Student: The target is a polyketide cyclase/dehydrase from Nocardiaceae.

Target sequence: MAKTLRTEESIMIARPVADVFEYMSNPDNALAWNGNVVDYNLESGKPDEVGSVTSFTAKVAGFKLEATEELTDYQANKRLGFRSVKSKVGYDRELDFAVDGEHTRVTWVSEAEAGTGVFKFADPIVQKLHAHDVRSSLEKAKTILEA

Starting minibinder sequence: RKLQSPEEAERVREQADEGLAEYRETGEFEEAHNLLSEYADPNHVEYLRSLADEGEHADAAEILEHLAFDVLHQ

Predicted complex (target, then binder):
Amino acid sequence: MAKTLRTEESIMIARPVADVFEYMSNPDNALAWNGNVVDYNLESGKPDEVGSVTSFTAKVAGFKLEATEELTDYQANKRLGFRSVKSKVGYDRELDFAVDGEHTRVTWVSEAEAGTGVFKFADPIVQKLHAHDVRSSLEKAKTILEA
Amino acid sequence: RKLQSPEEAERVREQADEGLAEYRETGEFEEAHNLLSEYADPNHVEYLRSLADEGEHADAAEILEHLAFDVLHQ
């Protein structure tokens, strides 16, 4: 399985890691900060339970894709990992949380397979636009948490 | 804002085509920017502006074309 789109963006949030993790790991808050998704719904399991499943419409560089993902890694105050279950394009993504003094460094990493049809993950402009979208979502989370 | 009629969509398409042509010929995108500011995602319009300001004109033209397509195919 070849991965052709990788996005990695980091941001510093001036709040304790427990506060940042609690906010960003709660699916009820997803639509407030994560501009890369719409209709984000936990379908089964609990938010902190590996194997829980969430459905949403992904917004990737302006394209809308319906997706379902499974929580694959949950490390309180450290890491959230997800993998696509039902999606036209397979992907993995994670949020990493690192303590940096009195701040938290949040890193979003996502990797997706080559797309099919009109979805052009290999296009460098699509990669740049998606990276900008991810950074914008992280900036929203920062604004909300630091308010 | 969202397109609300086939007539509005036709006007936006014409304006987008004109804006793309202007940008490719001159590097100016004021008309395209005004159109996109009304219909496109503000984060994407900001990115387009930054690319143009930094002199990344090939990338800016590609982003401009991408955004026009997105507006017209919502």

All structures and binding outcomes here are predictions, with nothing measured.

What happens with glutamine in place of the binder's Tyr47?

Tutor: It is expected to be a weaker binder than its parent, the starting design. Tyr47 rests against the target's Lys128, Leu129 and His132, while the glutamine variant has no reliable bound pose. A polar amide probably cannot cover that helical surface as a ring does.

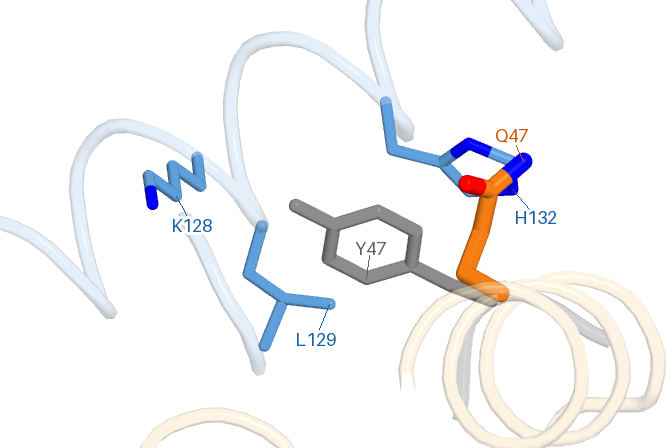
Glutamine (orange) in place of Tyr47 (gray), overlaid on the parent's pose, with target Lys128, Leu129 and His132 in blue. Throughout, dashed lines are the polar contacts of just the one model drawn; the text goes by what most predictions agree on, which may be fewer bonds.

Student: And lysine in place of Ile63?

Tutor: That is predicted to diminish binding. Ile63 sits against the target's Ile125 and Leu129, and with lysine the binder's placement becomes uncertain. The likely cost is burying a charge against two hydrophobic side chains.

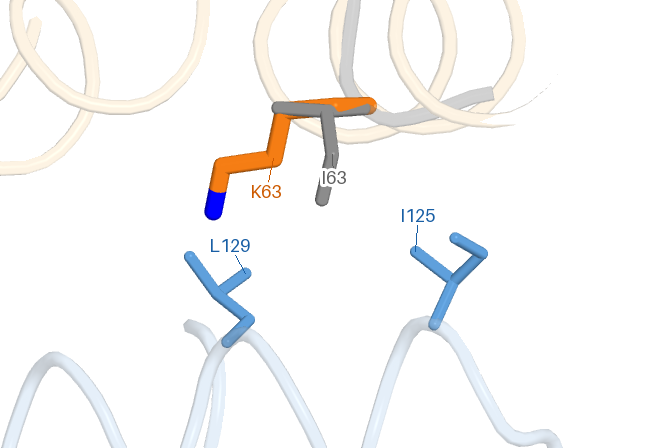
Lysine in place of Ile63, overlaid on the parent's pose beside target Ile125 and Leu129.

Student: What about serine in place of both Asp41 and Asp70, with tryptophan in place of Tyr47?

Tutor: This trial underperforms in silico. Asp41 only grazes the target's Lys59, and Asp70 its Ala61 and Gly62, so Tyr47 has the most contact to lose. No convincing complex emerges. Tryptophan may be too bulky, but its effect cannot be separated from the serines'.

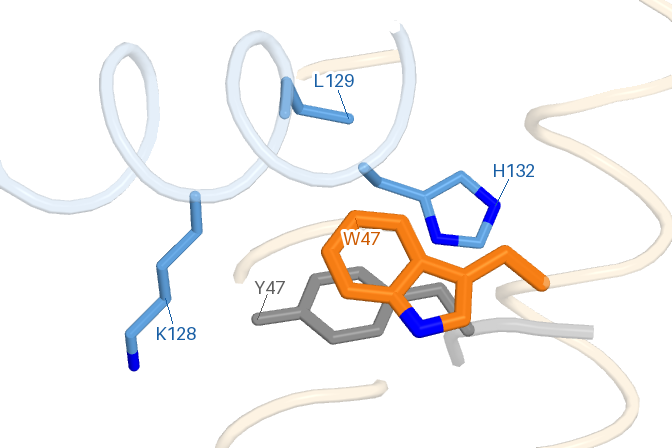
Tryptophan in place of Tyr47, with target Lys128, Leu129 and His132.

Student: How about serine in place of Asn43, tyrosine in place of His44 and glutamine in place of Tyr47?

Tutor: The variant comes out behind in the prediction, without a dependable pose. In the parent, Asn43 makes a backbone hydrogen bond with the target's His132, while His44 touches target Ala61 and Leu129 and hydrogen-bonds to Asp133. The glutamine is already unfavorable alone, so this says little about the other mutations.

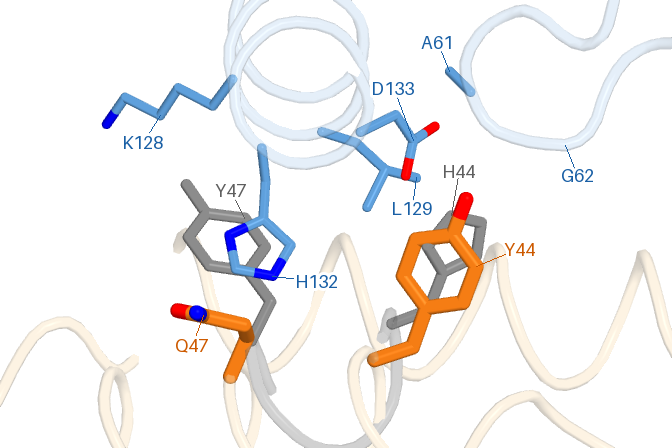
Tyrosine in place of His44 and glutamine in place of Tyr47, overlaid on the parent's pose near target Ala61, Leu129, His132 and Asp133.

Student: What does leucine in place of Ile63 do?

Tutor: It is predicted to boost binding, and this variant becomes the parent. Leucine meets the same target residues, Ile125 and Leu129, although the binder's His66 loses contact with Leu129. The contacts do not explain the gain. Leucine may simply suit the binder's fourth helix better, since it branches farther from the backbone.

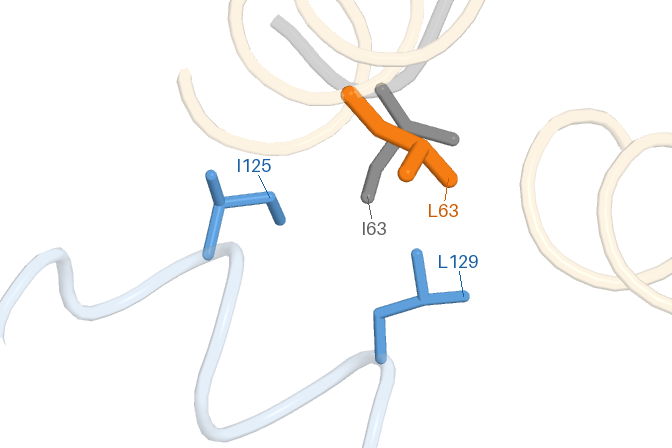
Leucine in place of Ile63, with target Ile125 and Leu129.

Student: And serine in place of Tyr47?

Tutor: That is expected to hurt badly. The parent's ring lies on the target's Leu129 and His132, and the serine variant cannot be placed with confidence. Serine keeps a hydroxyl but little else, which suggests that the ring is what matters.

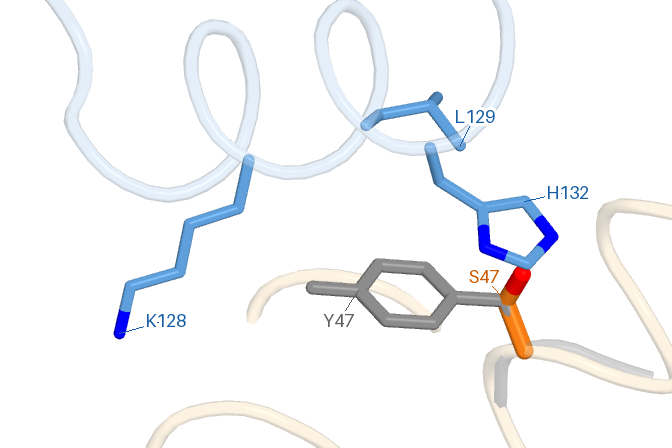
Serine in place of Tyr47, overlaid on the parent's pose beside target Lys128, Leu129 and His132.

Student: What about valine in place of Asp70?

Tutor: It comes out far ahead in the prediction and is carried forward. Aspartate only brushes the target's Ala61, Gly62 and Phe63, whereas valine settles against Gly62 and Phe63. A nonpolar group plausibly suits that surface better than a carboxylate, which prefers water.

Elsewhere, binder Phe69 gains contact with target Phe63, binder His66 reaches target Val126, and binder Asp41 forms a salt bridge with target Lys59. In exchange, the binder's Asn43 loses hydrogen bonds to target His132 and Ser136, and its Asp59 stops packing against target Lys128.

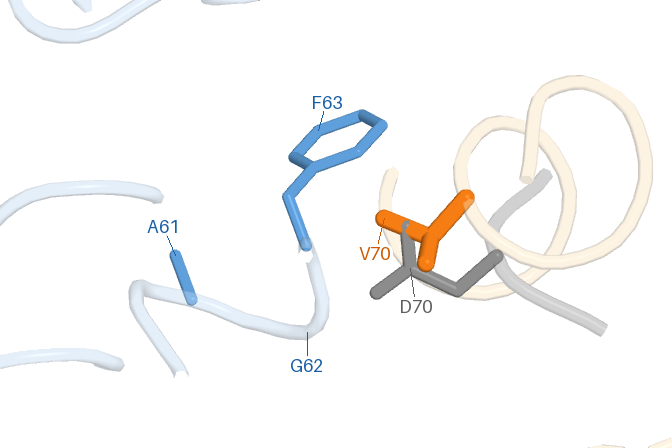
Valine in place of Asp70, with target Ala61, Gly62 and Phe63.

Student: What follows from aspartate in place of both Phe69 and His73, plus tyrosine in place of Val70?

Tutor: This is expected to be a much weaker binder. Phe69 lies against the target's Phe63, Val118 and Lys120, and His73 against its Val118, but neither aspartate holds a lasting contact. Tyr70 keeps target Gly62 and loses Phe63. Binder Asn43 regains its bond to target His132, while binder Asp41 loses its salt bridge. Uncovering the hydrophobic patch is the likely problem, though no single mutation can be blamed.

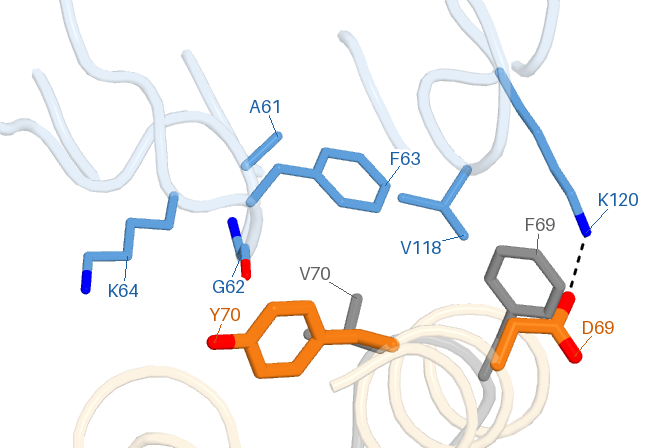
Tyrosine in place of Val70 and aspartate in place of Phe69, with target Gly62, Phe63, Val118 and Lys120.

Student: And leucine in place of Tyr47, valine in place of His66 and tryptophan in place of His73?

Tutor: Together they underperform severely in silico, leaving the pose unresolved. They replace the rings that touch the target's Leu129, His132 and Val118, along with His66, which touches target Val126 and hydrogen-bonds to the backbone of target Ala61. Valine's side chain cannot make that bond, but its share of the loss is unknown.

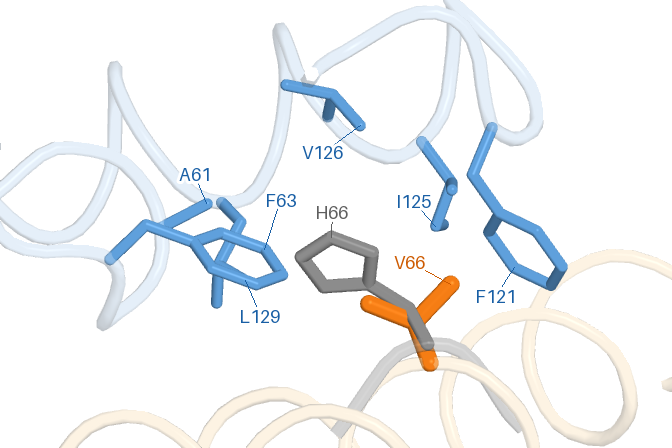
Valine in place of His66, with target Ala61, Phe63, Val126 and Leu129.

Student: What about leucine in place of Phe29, phenylalanine in place of Tyr47 and alanine in place of Glu62?

Tutor: The combination outperforms the parent in silico, and all three mutations are kept. Position 29, in a binder loop, has no consistent target contact before or after. Phe47 still covers the target's Leu129 and His132, so the hydroxyl looks dispensable. Ala62 retains contact with target Ile125 and removes a negative charge near target Asp123, which may relieve repulsion. Binder Asn43 recovers its hydrogen bonds to target His132 and Ser136, while binder Asp41 loses its bridge to target Lys59. The credit belongs to the set.

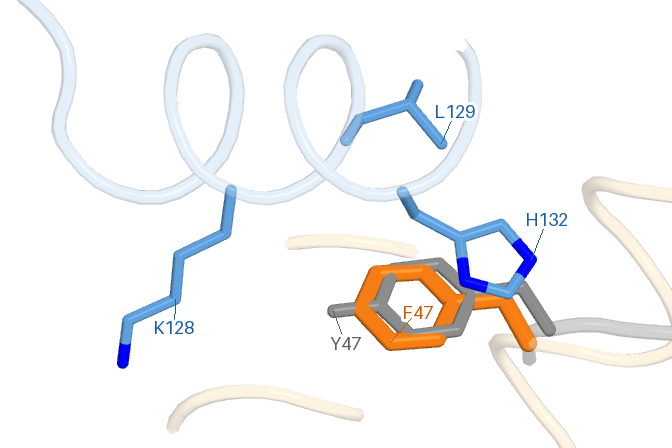
Phenylalanine in place of Tyr47, with target Lys128, Leu129 and His132.

Student: How does leucine in place of His66 fare?

Tutor: It is predicted to diminish binding sharply, and no trustworthy pose remains. Leucine could in principle touch the target's Val126 as histidine does, but its side chain cannot hydrogen-bond to the backbone of target Ala61. This suggests that His66 is a polar anchor among hydrophobic neighbors.

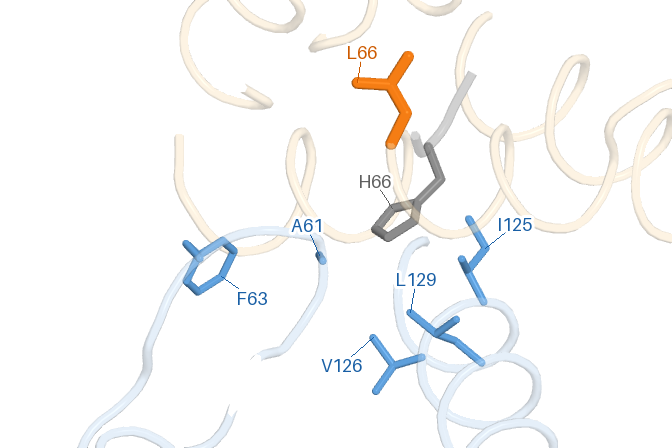
Leucine in place of His66, with target Ala61, Phe63, Ile125, Val126 and Leu129.

Student: And asparagine in place of His44, histidine in place of Leu63 and methionine in place of His66?

Tutor: This trial comes out far behind in the prediction, with no settled binding mode. It disturbs His44's hydrogen bond to target Asp133, puts a polar ring where Leu63 meets target Ile125 and Leu129, and removes the side chain bonded to target Ala61. Any of these could contribute.

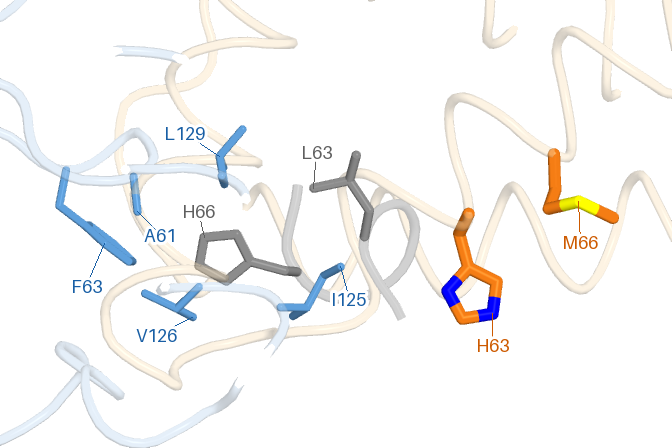
Methionine in place of His66 and histidine in place of Leu63, overlaid on the parent's pose near target Ala61, Ile125, Val126 and Leu129.

Student: What about leucine in place of Asn43, glutamine in place of Phe47 and methionine in place of Leu67?

Tutor: These are expected to hurt greatly, and the complex becomes uncertain. Asn43 hydrogen-bonds to the target's His132, Asp133 and Ser136, a polar cluster poorly matched to leucine. Glutamine again removes the ring at binder position 47. Leu67 hardly reaches target Leu129, so the first two mutations are likelier causes, though neither is isolated here.

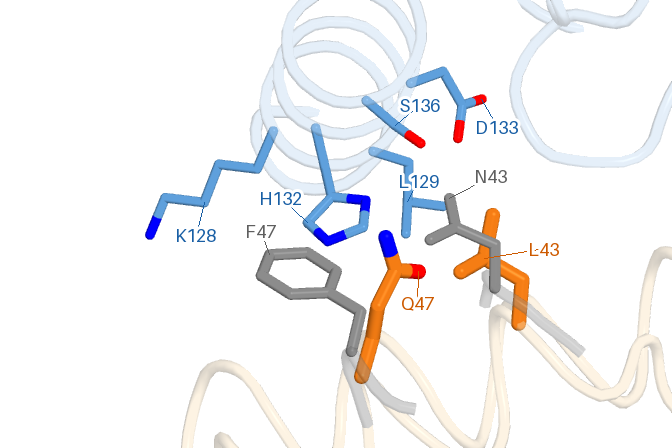
Glutamine in place of Phe47 and leucine in place of Asn43, with target Leu129, His132, Asp133 and Ser136.

Student: What does valine in place of Ala62 do?

Tutor: It underperforms by a wide margin in silico. Valine still touches the target's Ile125, but binder His66 loses target Val126, and binder Phe69 and His73 both lose target Val118. Size alone is an unlikely reason, since the longer glutamate is accommodated in earlier parents. Branching next to the backbone may strain or shift the helix.

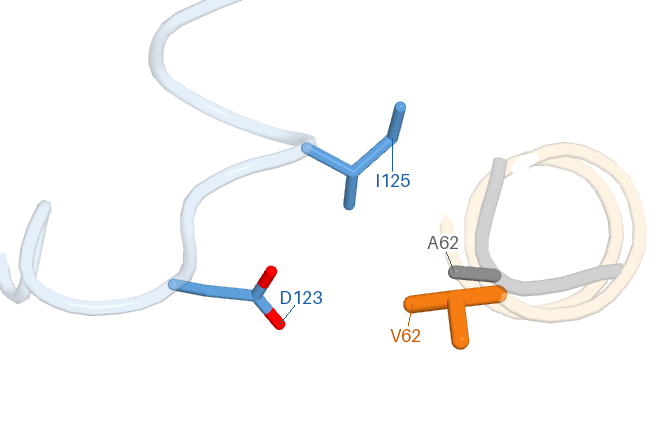
Valine in place of Ala62, with target Asp123 and Ile125.

Student: And tyrosine in place of Phe47, lysine in place of Ala62 and proline in place of Leu67?

Tutor: The result is expected to be a far weaker binder, with no credible pose. Tyrosine makes the same contacts as Phe47 in an earlier parent, so suspicion falls on the others. Proline tends to break helices, and this one falls in the helix carrying much of the binder's interface. Lysine might also fit poorly where Ala62 meets target Ile125.

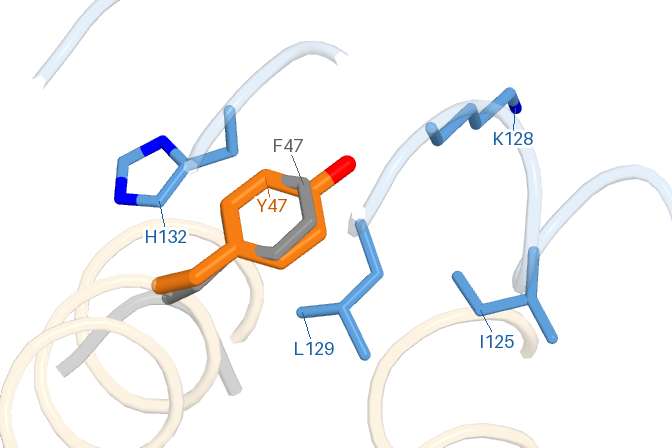
Tyrosine in place of Phe47, with target Ile125, Lys128, Leu129 and His132.

Student: What about asparagine in place of His73?

Tutor: It comes out about level in the prediction, so the parent stays. Asparagine keeps histidine's contact with the target's Val118 and adds one with its Phe63. An extra contact does not necessarily improve a design.

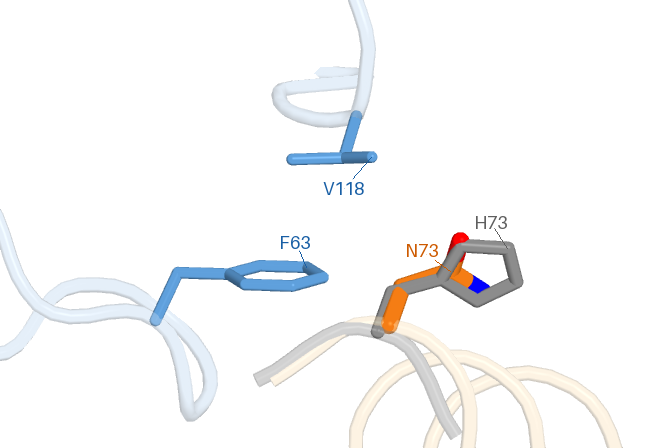
Asparagine in place of His73, with target Phe63 and Val118.

Student: Which design ranks best overall?

Tutor: The one with leucine in place of Phe29, phenylalanine in place of Tyr47, alanine in place of Glu62, leucine in place of Ile63 and valine in place of Asp70. It is expected to be a much stronger binder than the starting design, and its interface is confidently predicted.

Its sequence: RKLQSPEEAERVREQADEGLAEYRETGELEEAHNLLSEYADPNHVEFLRSLADEGEHADAAALLEHLAFVVLHQ

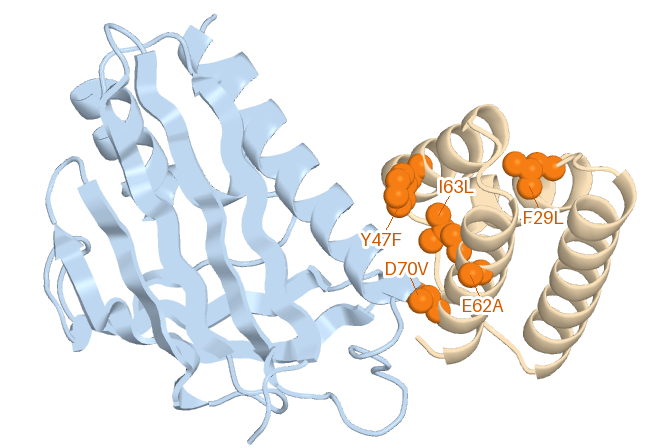
The whole final complex, with the target pale blue, the binder pale orange and side chains that differ from the start as orange spheres.

Student: What does this target want from a binder?

Tutor: The predictions favor nonpolar cover over two patches. On the target's helix, Ile125, Leu129 and His132 are met by an aromatic ring at binder position 47, leucine at 63 and a small alanine at 62. Around the target's Gly62, Phe63 and Val118, the favored binder residues are Phe69 and Val70, while position 73 accepts histidine or asparagine.

They also favor keeping the polar links, most clearly binder His66 to the backbone of target Ala61. Less directly supported are binder Asn43 and His44, facing the target's His132, Asp133 and Ser136, and the salt bridge from binder Asp59 to target Lys128.

In the binder, the predictions argue against losing the ring at 47, lysine at 63, aspartate at 70, valine at 62 and nonpolar replacements for His66. From combined mutations only, they also caution against aspartates at 69 and 73 and proline within the fourth helix.